User: The target is a DUF2283 domain-containing protein from Flavobacteriales: MKKKSLVLKLSDNSEVGYLYLPNHPGIGVKGASVKQLPIQKLIKGYKGADIYFDFNDKDELIGIEVLD

The starting nanobody, numbered sequentially, is: QVQLQESGGGLVQAGGSLRLSCAASGGTSSINTMGWFRQAPGKEREFVAASSWTLGITYYADSVRGRFTISRDNAKNTVYLEMNSLKPEDTAVYYCAASRRLGILLGDESQFAFWGQGTQVTVSS

Predicted structure:
Amino acid sequence: MKKKSLVLKLSDNSEVGYLYLPNHPGIGVKGASVKQLPIQKLIKGYKGADIYFDFNDKDELIGIEVLD
Amino acid sequence: QVQLQESGGGLVQAGGSLRLSCAASGGTSSINTMGWFRQAPGKEREFVAASSWTLGITYYADSVRGRFTISRDNAKNTVYLEMNSLKPEDTAVYYCAASRRLGILLGDESQFAFWGQGTQVTVSS
Repeated sequence: MKKKSLVLKLSDNSEVGYLYLPNHPGIGVKGASVKQLPIQKLIKGYKGADIYFDFNDKDELIGIEVLD
Repeated sequence: QVQLQESGGGLVQAGGSLRLSCAASGGTSSINTMGWFRQAPGKEREFVAASSWTLGITYYADSVRGRFTISRDNAKNTVYLEMNSLKPEDTAVYYCAASRRLGILLGDESQFAFWGQGTQVTVSS
């Protein structure tokens, strides 16, 4: 079976991106994420772009969204 | 500043159809997700439908699946909600909402930064 690859989807103006990690069930699959955390909840004093982490129902990270 | 204007609400008999429109203006290039919420009298606002263009995801609440269709125009400035087989329980104020986010958590209002004023839909028995 073929290994799942990283997939990046960009908004039309390229200001927002969504990175599908290899364990994501796939593009267009609704309900894959049940929890989202902003990077500020994970790293105190964070400086940089806004980043959000998507988790499945097993508390595994499956997606990352970055806003430029 | 992004502004959202709903239209198309009104009174319709049960079993009827209605099409809501939401026109976005004022910096709309930052909008990546648009959707609809509704609030019936005495109830909390609830999710109806949303579309993330870039991710190719369309979401519907279970209560409207198969009856309502969300779509948008080619200019990406207007989103529509086509409502068919309307029931009295669909009576509510319908709100258009928009987000900069690509990935939304189903039903989470906090992810939507921009809101319209709402349009009344009344379904008579």

All structures and outcomes here are computed predictions, not laboratory measurements.

The first round is G56E, at a CDR2 glycine that grazes the target's Gly28. Which is predicted to bind more tightly, the variant or the starting design?

Expert: The variant, which becomes the template for further substitutions. Glu56 forms a salt bridge with the target's Lys9 and rests against Ile27, although the binder's Arg100 loses contact with Leu67. The gain probably comes from a side chain reaching surface that glycine cannot.

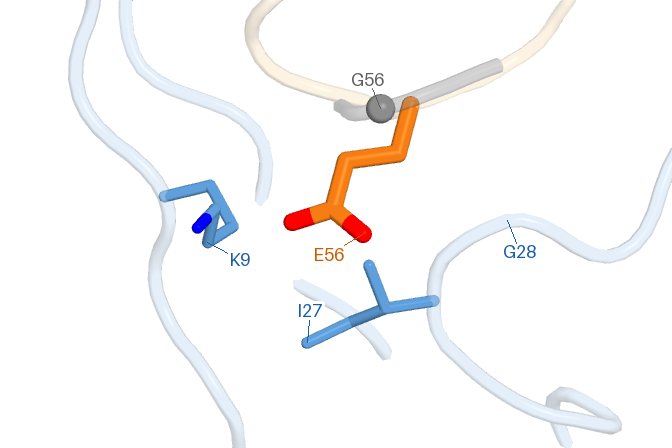
G56E beside target Lys9, Ile27 and Gly28, with the old side chain gray, the new one orange and target residues blue. In every panel, a dashed line is a polar contact in that particular model; only those that persist from model to model count as bonds in the text.

User: L105F changes a CDR3 leucine lying along target Ser33, Val34, Lys35 and Gln36. Does predicted binding match, exceed or fall short of the template's?

Expert: It falls short. Phe105 touches the same stretch, while the binder's Tyr59 loses the target's Lys30. The ring may add bulk without finding anything new to grip.

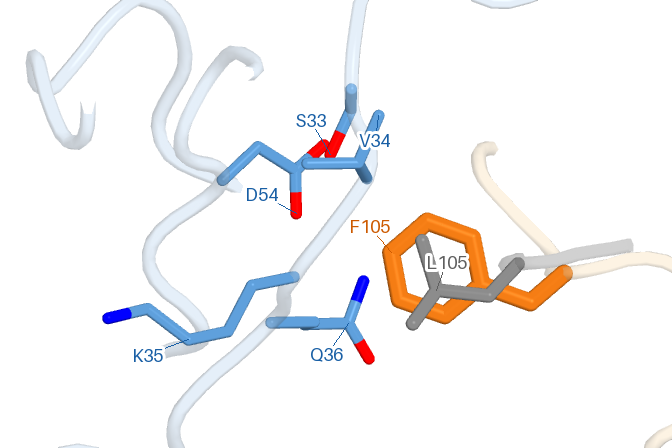
L105F beside target residues Ser33 to Gln36.

User: In S30L+I57W+L102Q, Ser30 skims target Asn13, and Ile57 contacts Gly28 and Lys30. Leu102 sits on Ser11, Val16 and Gly17, its backbone bonded to Glu65. Does predicted binding go up, down or stay flat?

Expert: Down, sharply. Leu30 only grazes target Glu15, and Trp57 loses Lys30. Gln102 keeps the backbone bond but packs only against Val16. A polar amide may suit this greasy patch poorly, though any of the three could contribute.

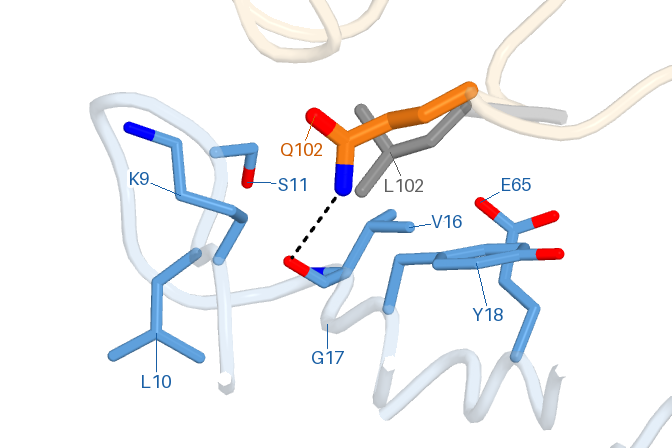
L102Q with target Ser11, Val16, Gly17 and Glu65.

User: Suppose I57L+Y59W+R101T were present. Ile57 touches target Gly28 and Lys30, Tyr59 also meets Lys30, and Arg101 lies on Tyr52 and Leu67 while pairing with Glu65. Is a poorer binder expected?

Expert: Yes, a much poorer one, with no reliable modelled complex. Threonine lacks arginine's reach and charge, so losing the Glu65 salt bridge is a plausible but unisolated cause.

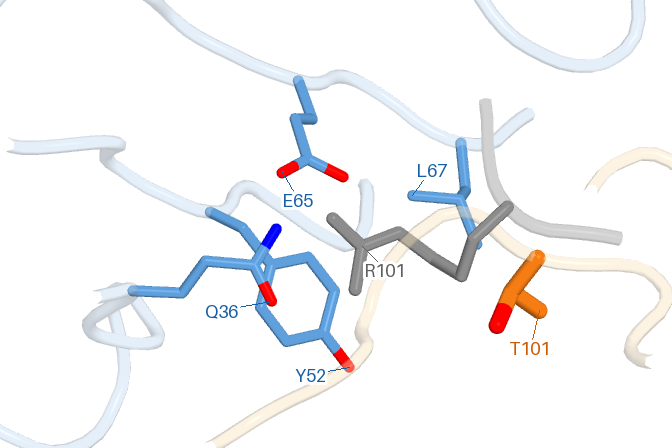
R101T with target Tyr52, Glu65 and Leu67.

User: How would E56T+I104T+L105F change the interaction? Glu56 engages target Lys9 and Ile27, Ile104 brushes Gln36, and Leu105 lines Ser33 to Gln36.

Expert: It is predicted to weaken it. Thr104 reaches target Tyr18 and hydrogen-bonds to Asp54, but Thr56 makes no lasting contact and Phe105 adds nothing new. Backbone bonds also vanish, from Leu55 to target Gly28 and from Gly103 to Gln36 and Glu65. These losses probably outweigh the gain, and L105F is unfavorable even alone.

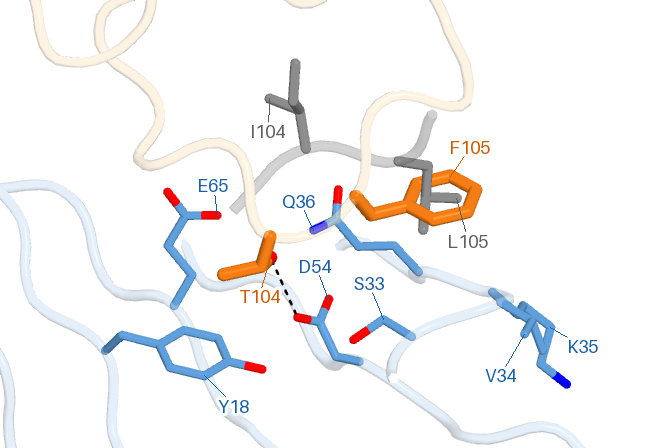
L105F and I104T near target Tyr18, Gln36 and Asp54.

User: In I31T+T54V+F112Y, Thr54 leans on target Lys9, while Ile31 and Phe112 have no steady target contact. Which is modelled as tighter, variant or template?

Expert: The variant, and it becomes the template. Val54 still meets Lys9, and Thr31 and Tyr112 stay off the target. Arg100 regains target Leu67, while contacts with Asn13, Lys35 and, through Tyr59, Lys30 fade. Valine may suit lysine's hydrocarbon stem, but the contacts do not clearly explain the improvement.

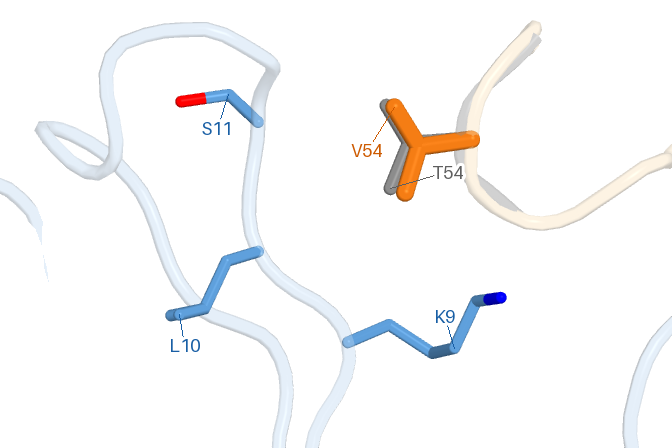
T54V with target Lys9, Leu10 and Ser11.

User: Next is L55F+G103S+L105P. Leu55 nestles against target Lys9, Tyr18 and Tyr20, with a backbone bond to Gly28. Gly103's backbone binds Gln36 and Glu65, and Leu105 touches Val34 and Gln36. Is predicted binding retained, exceeded or reduced?

Expert: Greatly reduced. Phe55 adds target Ile27 but loses the Gly28 bond, and its CDR2 neighbors Glu56 and Ile57 lose Ile27 and Lys30 respectively. Ser103 adds Tyr18 and a hydrogen bond to Asp54, while Pro105 keeps only Gln36. The larger ring may displace CDR2, but this round cannot separate the substitutions.

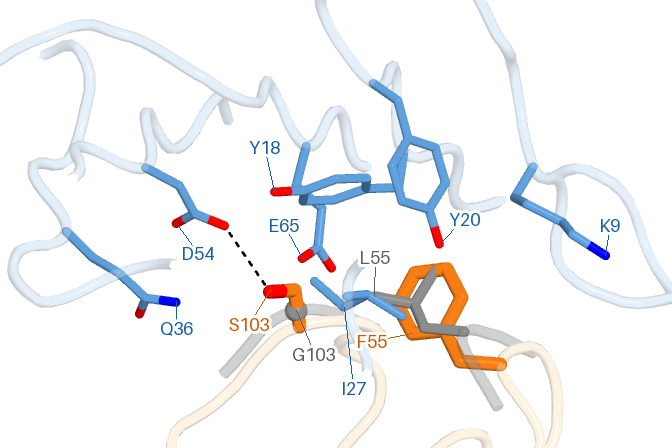
L55F and G103S with target Tyr18, Tyr20, Ile27 and Asp54.

User: For N32A+L102Y+Q111L, Asn32 grazes target Ser11 and Val16, Leu102 covers Val16 and Gly17 and bonds to Glu65, and Gln111 hydrogen-bonds to Gln36. Up, down or flat?

Expert: Far down in the prediction, with no dependable binding arrangement. Tyrosine may be too large against the target's strand, and Leu111 cannot make glutamine's side-chain hydrogen bond.

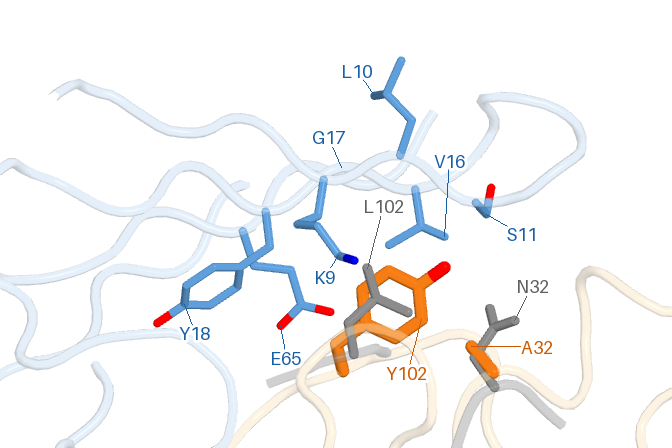
L102Y and N32A near target Ser11, Val16 and Gly17.

User: Would V54W+I104H+Q111K make a poorer binder? Val54 contacts target Lys9, Ile104 skims Gln36 and Glu65, and Gln111 bonds to Gln36.

Expert: Yes, a far poorer one is expected, and its placement is uncertain. Tryptophan could crowd a spot that accommodates threonine or valine, though the CDR3 substitutions may matter too.

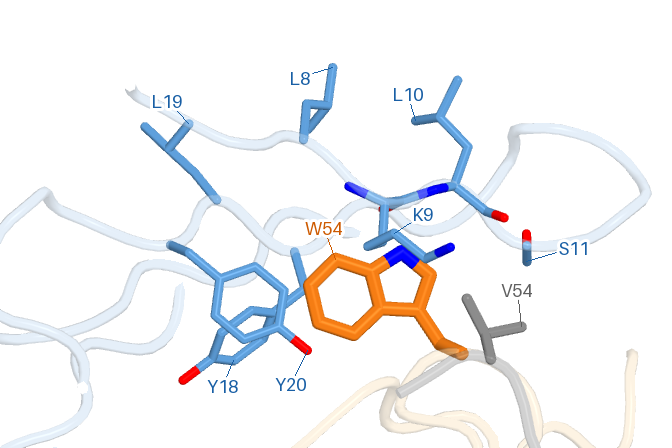
V54W laid onto the template's pose, near target Lys9, Tyr18 and Tyr20.

User: What would T58D+R100H+I104S do? Thr58's backbone bonds to target Lys30, Arg100 pairs with Glu15 and lies on Leu67, and Ile104 brushes Gln36 and Glu65.

Expert: It would greatly weaken the modelled interaction. Asp58 hardly reaches Lys30 despite its opposite charge, and His100 keeps Leu67 but loses the salt bridge. Ser104 and Arg101 gain hydrogen bonds to target Gln36, while Gly103 loses its own. The new bonds apparently cannot repay the losses.

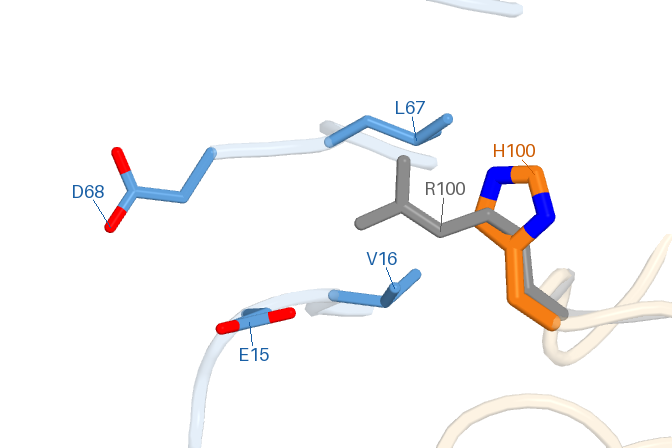
R100H with target Glu15 and Leu67.

User: Compare L55W+E56D+R101Y with the template. Leu55 contacts target Lys9, Tyr18, Tyr20 and Gly28, Glu56 touches Ile27, and Arg101 spans Tyr52, Glu65 and Leu67. Which is predicted to bind better?

Expert: The template, by a wide margin, as the variant finds no convincing pose. Trp55 adds bulk, Asp56 shortens the reach, and Tyr101 removes the charge facing target Glu65. Any of these could be responsible.

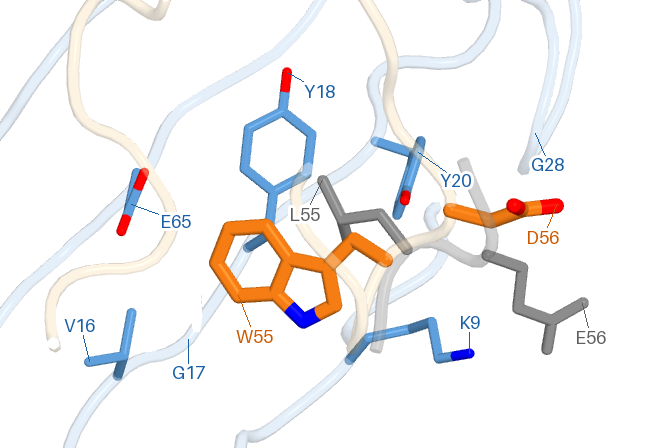
L55W and E56D near target Lys9, Tyr18, Tyr20 and Gly28.

User: E56G+R101G+L105Y alters the residues touching target Ile27, the Tyr52, Glu65 and Leu67 patch, and Val34 and Gln36, respectively. Does it match, beat or trail the template?

Expert: It trails far behind in the prediction, with no trustworthy complex. It undoes the favorable G56E, strips away Arg101's side chain and puts a ring where phenylalanine fares poorly, so the costs probably add up.

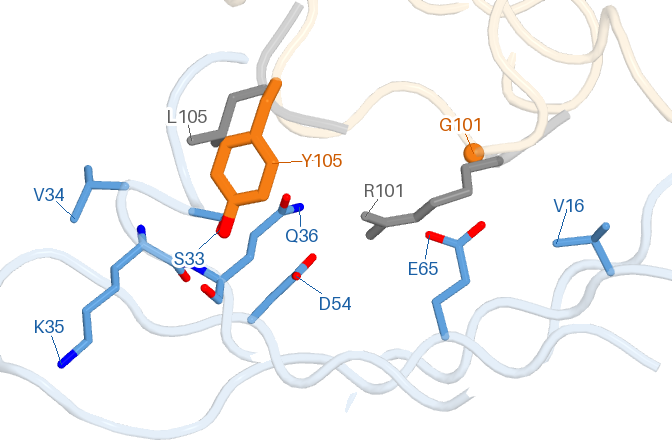
L105Y and R101G laid onto the template's pose, near target Val34, Gln36 and Glu65.

User: In E56M+L102Y+L105H, Glu56 meets target Ile27, Leu102 meets Val16, Gly17 and Glu65, and Leu105 meets Val34 and Gln36. Which way does predicted binding move?

Expert: Steeply down, without a settled pose. Both variants carrying Tyr102 behave this way, which suggests crowding, although each has other substitutions.

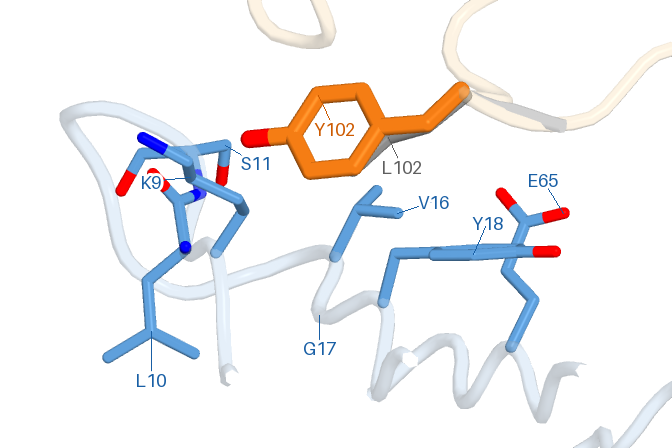
L102Y with target Val16, Gly17, Tyr18 and Glu65.

User: Suppose S29A+G103S+L105P were present. Ser29 grazes target Asn13 and Glu15, Gly103's backbone binds Gln36 and Glu65, and Leu105 rests on Val34 and Gln36. Is a poorer binder predicted?

Expert: No, a better one, which becomes the template. Ser103 keeps both backbone bonds, packs against target Tyr18 and hydrogen-bonds to Asp54. Arg101 gains a bond to Gln36 as Gln111 loses one. Ala29 only skims Asn13, and Pro105 has no steady contact, though it may stiffen the loop. Serine's added contacts are the likeliest benefit. The same CDR3 pair fares badly with L55F, which points to Phe55 there, although S29A also differs.

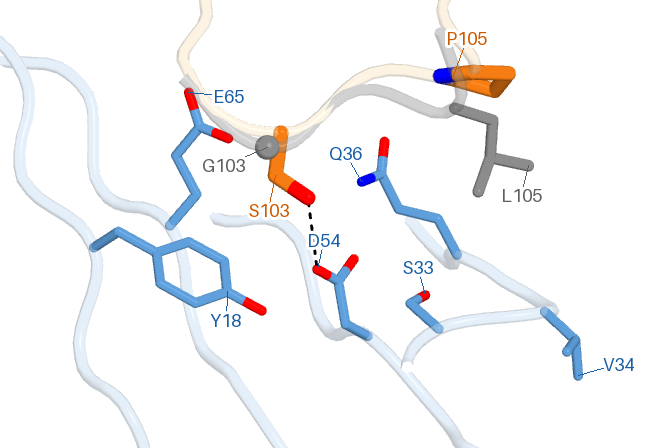
G103S and L105P with target Tyr18, Gln36, Asp54 and Glu65.

User: How would S103Y change things? Ser103 touches target Tyr18 and bonds to Asp54, with backbone bonds to Gln36 and Glu65.

Expert: It is predicted to weaken binding. Tyr103 keeps Tyr18 and the backbone bonds and adds a bond to the backbone of target Ser33, but merely presses against Asp54. The binder's Thr58 also loses its bond to Lys30. A small hydroxyl placed at Asp54 seems worth more than broader contact.

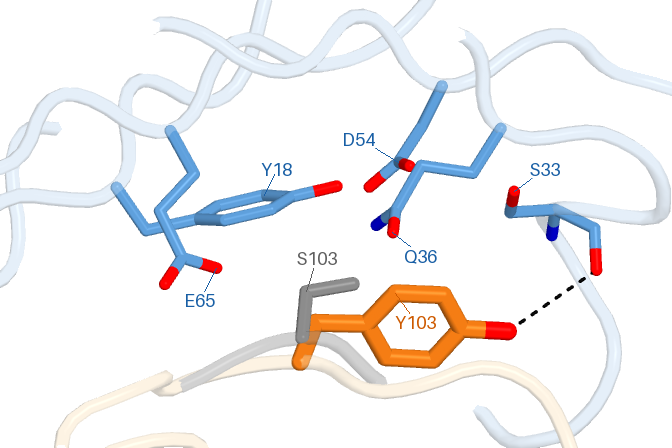
S103Y with target Tyr18, Ser33 and Asp54.

User: R100S replaces the arginine that pairs with target Glu15 and lies on Leu67. Which is predicted to be tighter, variant or template?

Expert: The template. Ser100 only brushes target Val16 and Leu67. Being short and neutral, it loses both the salt bridge and the packing, which probably explains the decline.

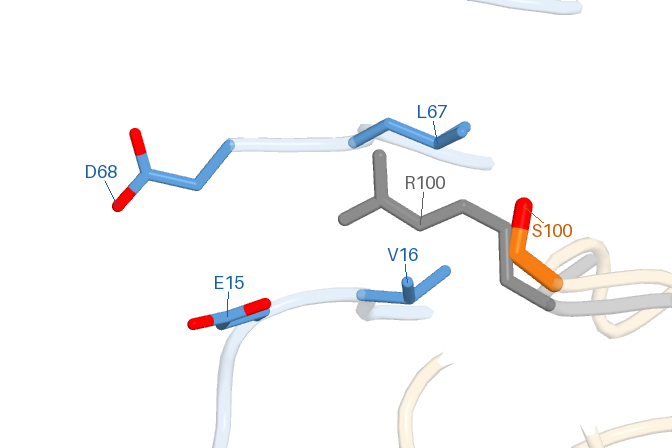
R100S with target Glu15, Val16 and Leu67.

User: Which design is best overall, and what does this target want?

Expert: The best carries S29A+I31T+T54V+G56E+G103S+L105P+F112Y and is predicted to bind far better than the start, with a confidently modelled interface: QVQLQESGGGLVQAGGSLRLSCAASGGTASTNTMGWFRQAPGKEREFVAASSWVLEITYYADSVRGRFTISRDNAKNTVYLEMNSLKPEDTAVYYCAASRRLSIPLGDESQYAFWGQGTQVTVSS

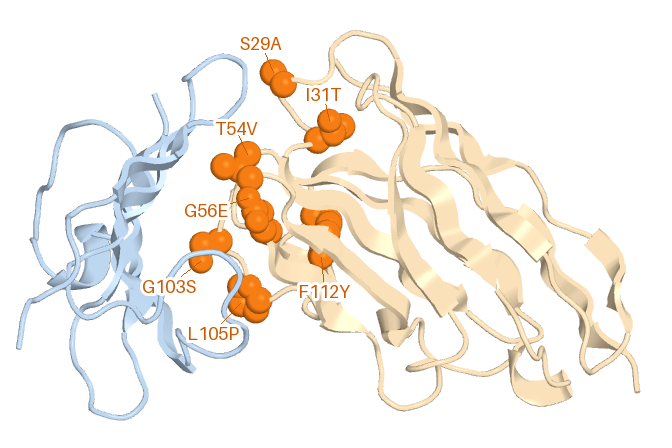
The final complex, with the target pale blue, the binder pale orange and side chains that differ from the start as orange spheres.

The predictions favor a CDR3 that meets the target's acidic residues and bonds to its strands. That means long, positive side chains at 100 and 101, facing target Glu15 and Glu65 and lying over Leu67. It also means leucine at 102 on Val16 and Gly17, and a small hydroxyl at 103 for Asp54, with backbone bonds to Gln36 and Glu65 intact.

In CDR2, they favor compact Val54 against target Lys9, Leu55 against Tyr18 and Tyr20, and Glu56 reaching Ile27, although its Lys9 salt bridge does not persist. The binder's backbone bonds to target Gly28 and Lys30, and framework Lys76 pairs with Asp12.

They disfavor replacing either arginine or adding aromatic bulk at binder positions 54, 55, 57, 102, 103 and 105. Single substitutions support this at 100, 103 and 105, while the rest is inferred from combinations.